Biochemist: The target is immunity protein Imm1 from Micromonosporaceae, possibly just one domain of it.

Target sequence: MTLWLCDYHGHPYALSDPEEAGRRFDEQVRAVMPHGGRGQTLTVGPAGQPVLRVDVDIDADRAAVRWLPDNSYATTPEAADTGITVYESADVGLVEIPTALVGLDTATARGLVMEYVATAQRPAGVSWIRQA

Starting nanobody, numbered sequentially: QVQLQESGGGLVQAGGSLRLSCTTSGLDLNYYFASWFRQAPGEEREFVGAITWSDGITDYADSVKGRFTISRDNAKNTFYLQMNSLKTEDTAVYYCAALRFIPSPLRERLNYWGQGTQVTVSS

Structural biologist: All structures and mutation effects here are computed predictions, not measurements.

Biochemist: The binder's Ile102, in CDR3, rests against the target's Tyr8 and Thr43. What is expected of I102L?

Structural biologist: Binding is likely impaired relative to the starting design. No reliable pose emerges. Leucine is the same size but branches differently, so shape may matter in this setting.

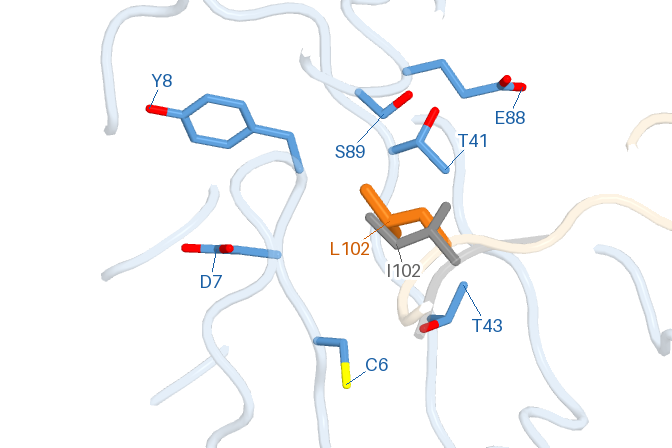
I102L near target Tyr8 and Thr43, with the old side chain gray, the new one orange and target residues blue. Here and below, any dashes link polar atoms that lie close in one sampled model; the text goes by what most predictions agree on, which may be fewer bonds.

Biochemist: T52L replaces a CDR2 threonine touching target Pro12. Would you agree that it should bind better?

Structural biologist: I disagree; it is predicted to bind worse. Its placement is uncertain, and the longer leucine may crowd the proline.

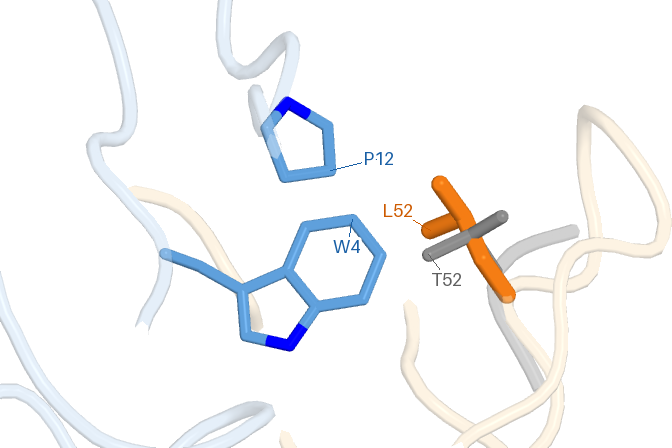
T52L beside target Trp4 and Pro12.

Biochemist: Next is I57V/D59L/L99T. In CDR2, Ile57 touches target Trp4 and Asp59 hydrogen-bonds to target Thr2; in CDR3, Leu99 meets target Gly48. Briefly, the effect on binding?

Structural biologist: The prediction is that it suffers. No dependable pose forms. Leucine's side chain cannot make aspartate's hydrogen bonds, but either of the other mutations could also contribute.

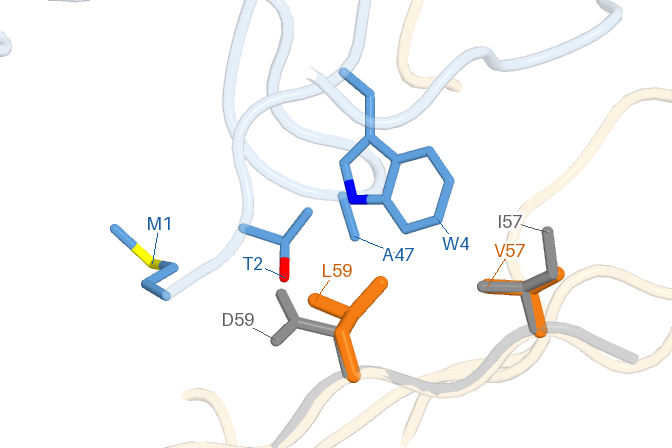
D59L and I57V near target Thr2 and Trp4, overlaid on the earlier design's pose.

Biochemist: D59S/P103E changes that aspartate and CDR3's Pro103, which lies against target Thr43, Pro50 and Leu68. How would you summarise the consequence?

Structural biologist: Reduced binding is predicted, with no settled pose. Serine may not reach target Thr2, and glutamate may loosen the loop while adding charge near nonpolar groups.

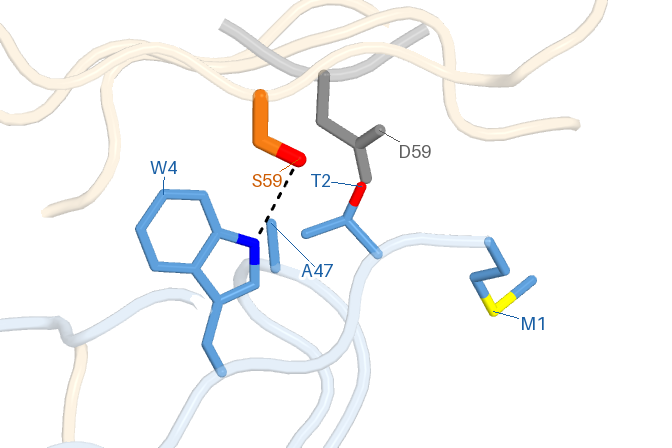
D59S near target Met1, Thr2 and Trp4.

Biochemist: CDR1's Phe33 covers target Trp4, Cys6, Pro12, Ala47 and Gly48. CDR3's Phe101 touches target Cys6, Gly10 and Pro12, with a backbone hydrogen bond to Thr43. Does F33E/I57V/F101G, which also trims the residue on Trp4, weaken or strengthen binding?

Structural biologist: It weakens predicted binding greatly. The binder cannot be placed reliably, plausibly because both rings vanish from a largely nonpolar patch.

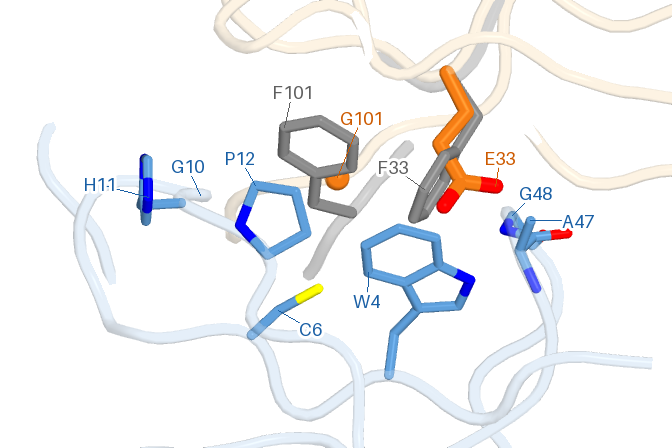
F33E and F101G near target Trp4, Cys6 and Pro12, overlaid on the earlier design's pose.

Biochemist: F33Q/T52I replaces two binder residues that share target Pro12. What is expected against the running best?

Structural biologist: Likely impaired binding, again without a trustworthy pose. Glutamine lacks the broad nonpolar face and isoleucine adds bulk; either could be responsible.

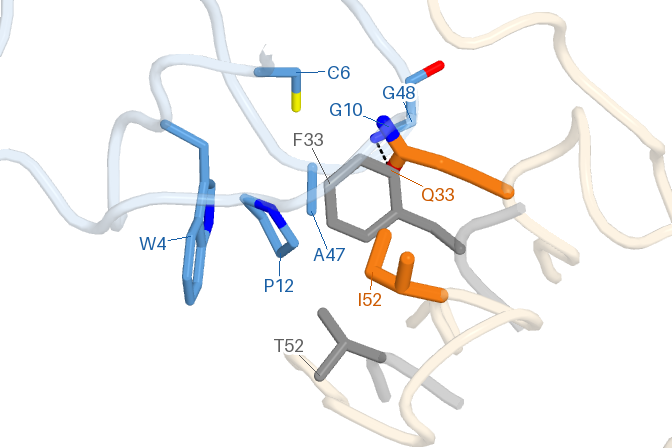
F33Q and T52I around target Trp4, Cys6 and Pro12.

Biochemist: D55E/F101M/L110Y swaps the ring near target Cys6 and Pro12, plus CDR2's Asp55 and CDR3's Leu110, neither in steady contact. Suppose I claim it should bind better?

Structural biologist: I agree; it is predicted to bind far better and becomes the running best. The pose shifts. Met101 keeps the backbone bond to target Thr43 and lies along Cys6, Thr43 to Gly45, and Gly48 to Pro50. Glu55 reaches target Pro12, and Tyr110 meets target Asp91.

Binder Thr52 gains target Trp4, Pro103 trades target Pro50 for Thr41 and Arg53, and Ile102 leaves target Tyr8. Flexible methionine may fit where a rigid ring cannot, though no mutation earns the credit alone.

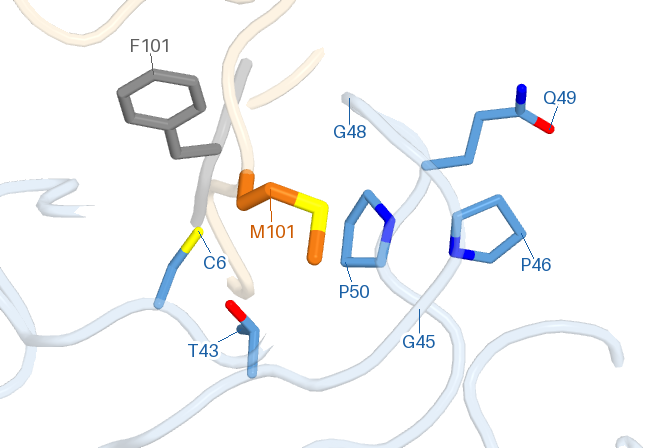
F101M among target Cys6, Thr43, Gly45, Gly48 and Pro50.

Biochemist: CDR1's Tyr31 leans on target His9. In brief, Y31F and binding?

Structural biologist: No appreciable effect is predicted, so the running best stays. Phenylalanine touches target His9 and Gly10, suggesting the hydroxyl is dispensable.

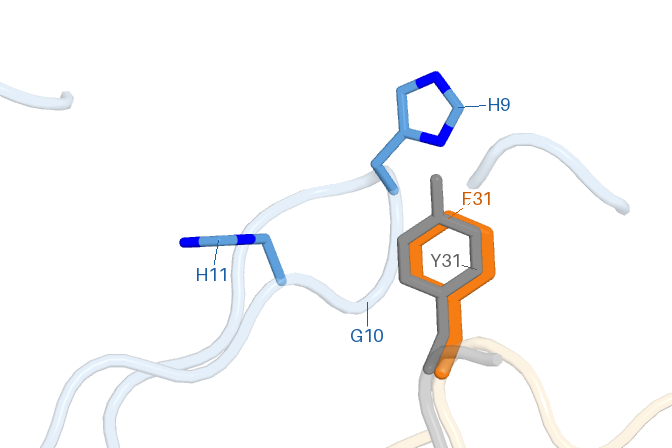
Y31F beside target His9, Gly10 and His11.

Biochemist: Y31S/M101R/R107E alters that tyrosine, the methionine along target Thr43, and CDR3's Arg107, now against target Pro50. Your summary?

Structural biologist: Greatly reduced binding is expected. No clear pose survives. Possible causes include losing a ring, putting charge in methionine's mostly nonpolar site, and reversing the charge at 107.

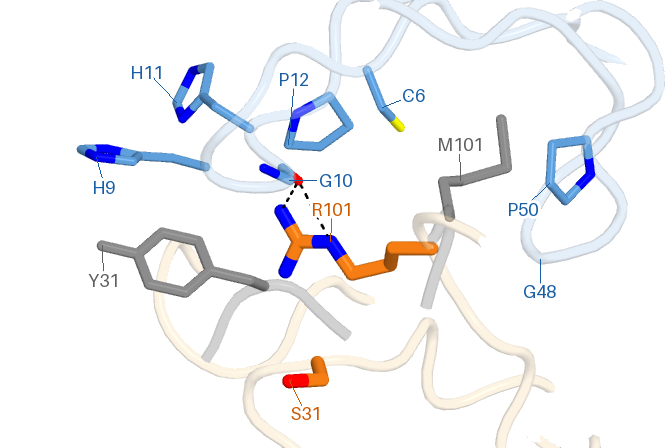
M101R and Y31S near target Cys6, His9 and Pro50.

Biochemist: Binder Asp59 hydrogen-bonds to both the backbone and side chain of target Thr2. Does D59Q weaken or strengthen binding?

Structural biologist: It weakens it sharply in the prediction, leaving the pose unresolved. Glutamine can hydrogen-bond too, so aspartate's short reach or negative charge probably matters.

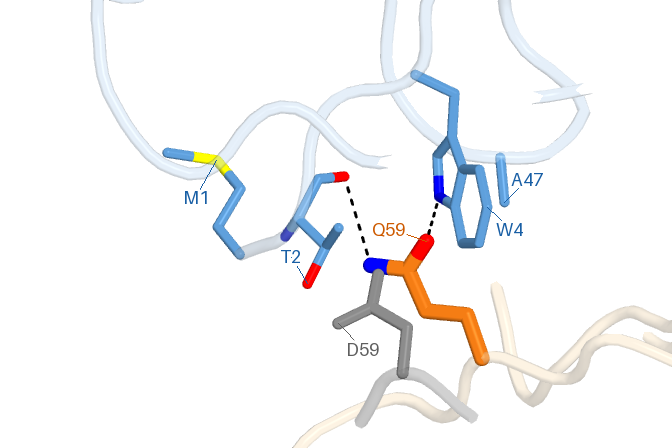
D59Q near target Met1, Thr2 and Trp4.

Biochemist: Binder Ile102 now only grazes target Pro50 and Asp91, and CDR3's Leu106 has no steady partner. What is expected of I102L/L106S?

Structural biologist: Likely improved binding, and both mutations carry forward. Leu102 brushes target Thr43, Pro50, Ser89 and Asp91, while Ser106 makes no lasting contact, so the contacts don't explain the gain. I102L alone hurt in the earlier pose; its surroundings or its partner mutation may make the difference.

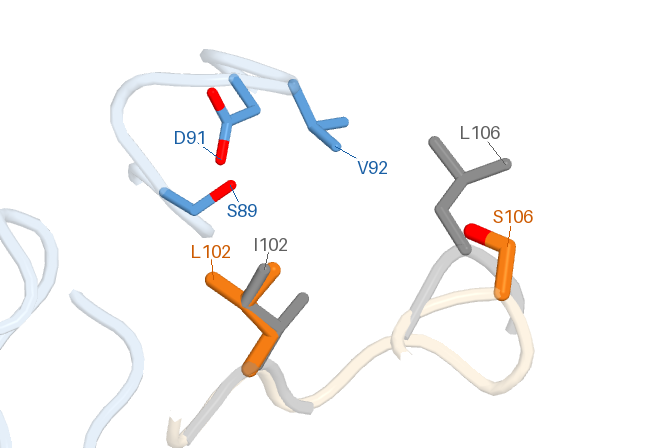
I102L and L106S near target Ser89, Asp91 and Val92.

Biochemist: Binder Thr52 touches target Trp4 and Pro12, Leu99 touches Gly48, and Met101 now reaches Trp4 too. Should T52V/L99N/M101F bind better, in your view?

Structural biologist: No, it is predicted to bind far worse. There is no credible pose. The restored ring may not fit methionine's site, but the other mutations cloud that inference.

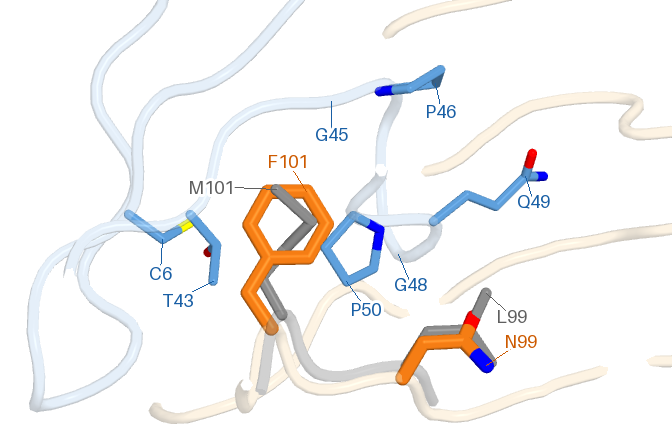
M101F and L99N near target Cys6, Thr43, Gly48 and Pro50.

Biochemist: R107G removes the binder side chain resting on target Pro50. The short answer on binding?

Structural biologist: It is expected to suffer badly. Gly107 has no steady target contact. Lost packing, lost charge or a floppier CDR3 could each contribute.

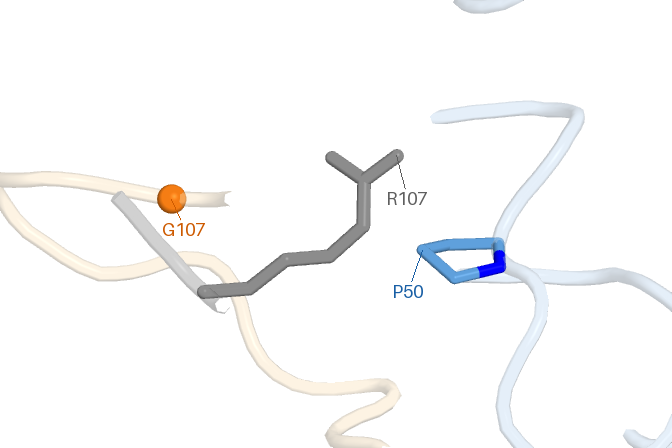
R107G beside target Pro50.

Biochemist: Binder Glu55 touches target Pro12, while Asp59 touches target Met1 and hydrogen-bonds to Thr2. How does E55N/D59P sum up?

Structural biologist: Much reduced binding is predicted, with no convincing pose. Proline cannot supply those hydrogen bonds and may distort the backbone, while asparagine may fall short of target Pro12.

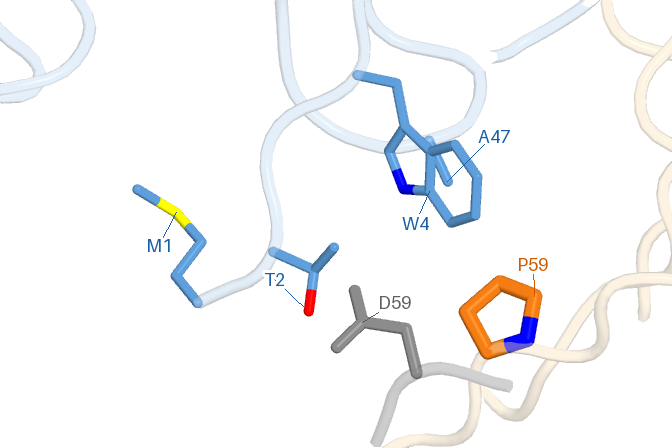
D59P near target Met1, Thr2 and Trp4.

Biochemist: Binder Tyr31 now lies against target His9, Gly10 and His11. Does Y31H weaken or strengthen binding?

Structural biologist: It strengthens predicted binding, giving a new running best. His31 still touches target His9 and Gly10 and adds a hydrogen bond to the His9 backbone. Phenylalanine changed little here, so the ring nitrogen probably provides the advantage.

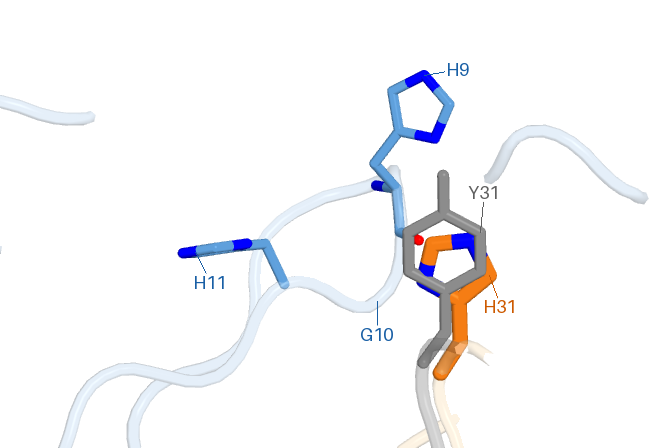
Y31H beside target His9, Gly10 and His11.

Biochemist: Binder Phe33 still spans target Trp4, Cys6, Pro12, Ala47 and Gly48. What is the expectation for F33L?

Structural biologist: Likely severely impaired binding. Leu33 keeps target Trp4, Pro12 and Ala47 but loses Cys6 and Gly48. Binder Leu99 gains target Ala47, yet Thr52 and Glu55 lose target Pro12, and framework Phe47 loses target Met1. Being nonpolar seems insufficient; the broad ring apparently seats its neighbours too.

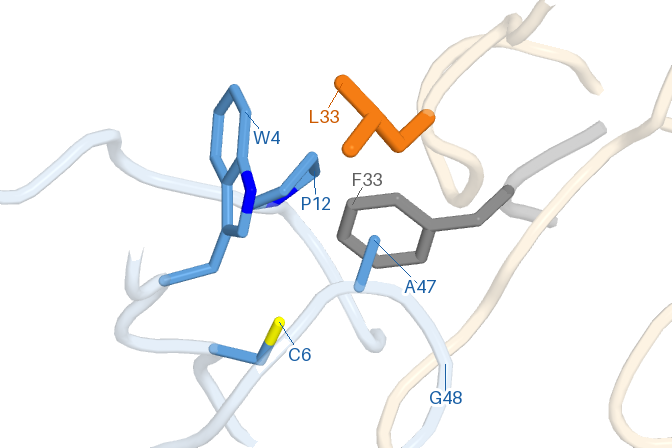
F33L among target Trp4, Cys6, Pro12, Ala47 and Gly48.

Biochemist: F33H/M101E/R107Y changes the binder's ring on target Trp4, its methionine along target Thr43 and its arginine on target Pro50. Agree or disagree that it should bind better?

Structural biologist: Disagree; it is predicted to bind far worse. The pose is undetermined. Polar groups on mostly nonpolar surfaces are a plausible cause, as is losing the arginine.

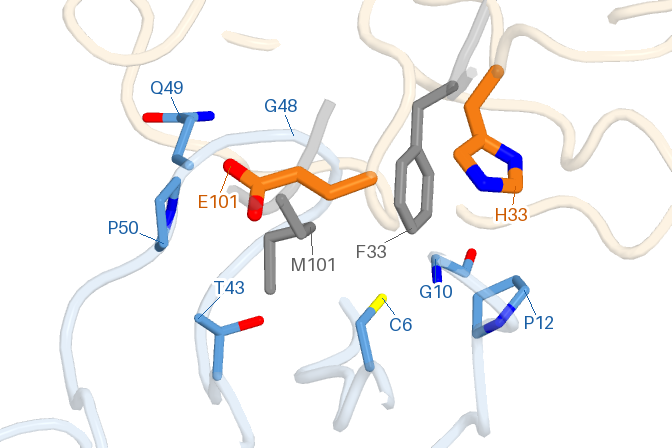
M101E and F33H near target Cys6, Pro12 and Thr43, overlaid on the earlier design's pose.

Biochemist: Which design is best overall?

Structural biologist: The one carrying Y31H/D55E/F101M/I102L/L106S/L110Y, with a confidently modelled interface and far better predicted binding than the start.

Its sequence: QVQLQESGGGLVQAGGSLRLSCTTSGLDLNHYFASWFRQAPGEEREFVGAITWSEGITDYADSVKGRFTISRDNAKNTFYLQMNSLKTEDTAVYYCAALRMLPSPSRERYNYWGQGTQVTVSS

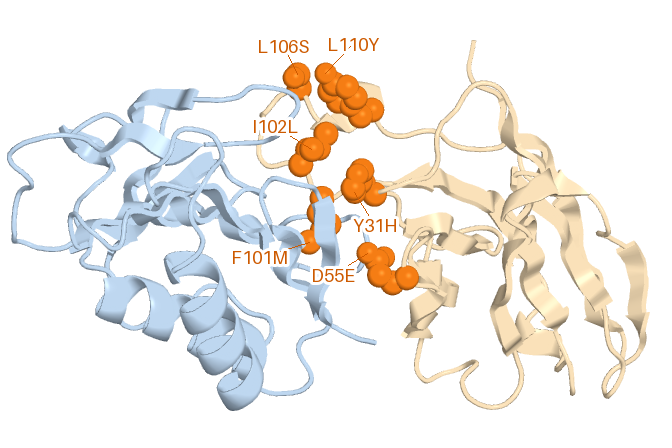
The final complex, with the target pale blue, the binder pale orange and side chains that differ from the start as orange spheres.

Biochemist: So what does this target want from a binder?

Structural biologist: The predictions favor a nonpolar centre: phenylalanine at binder position 33 over target Trp4, Cys6 and Pro12, and methionine at 101 along target Thr43 to Pro50, its backbone bonded to Thr43. Methionine's support comes only from combined mutations. Around them, binder Ile57 meets target Trp4, Leu99 meets Gly48, and Pro103 meets Thr41, Thr43, Arg53 and Glu88.

At the edges they favor well-placed polar groups. Binder Asp59 hydrogen-bonds to target Thr2 and Trp4, His31 to the His9 backbone, and Glu55 to His11. Binder Arg100 forms a salt bridge with target Asp91, and Arg107 rests on target Pro50.

They argue against shrinking Phe33, enlarging Thr52, replacing Asp59 or stripping away Arg107's side chain. Charge at 33 or 101 also looks unfavorable, though it only appears alongside other mutations.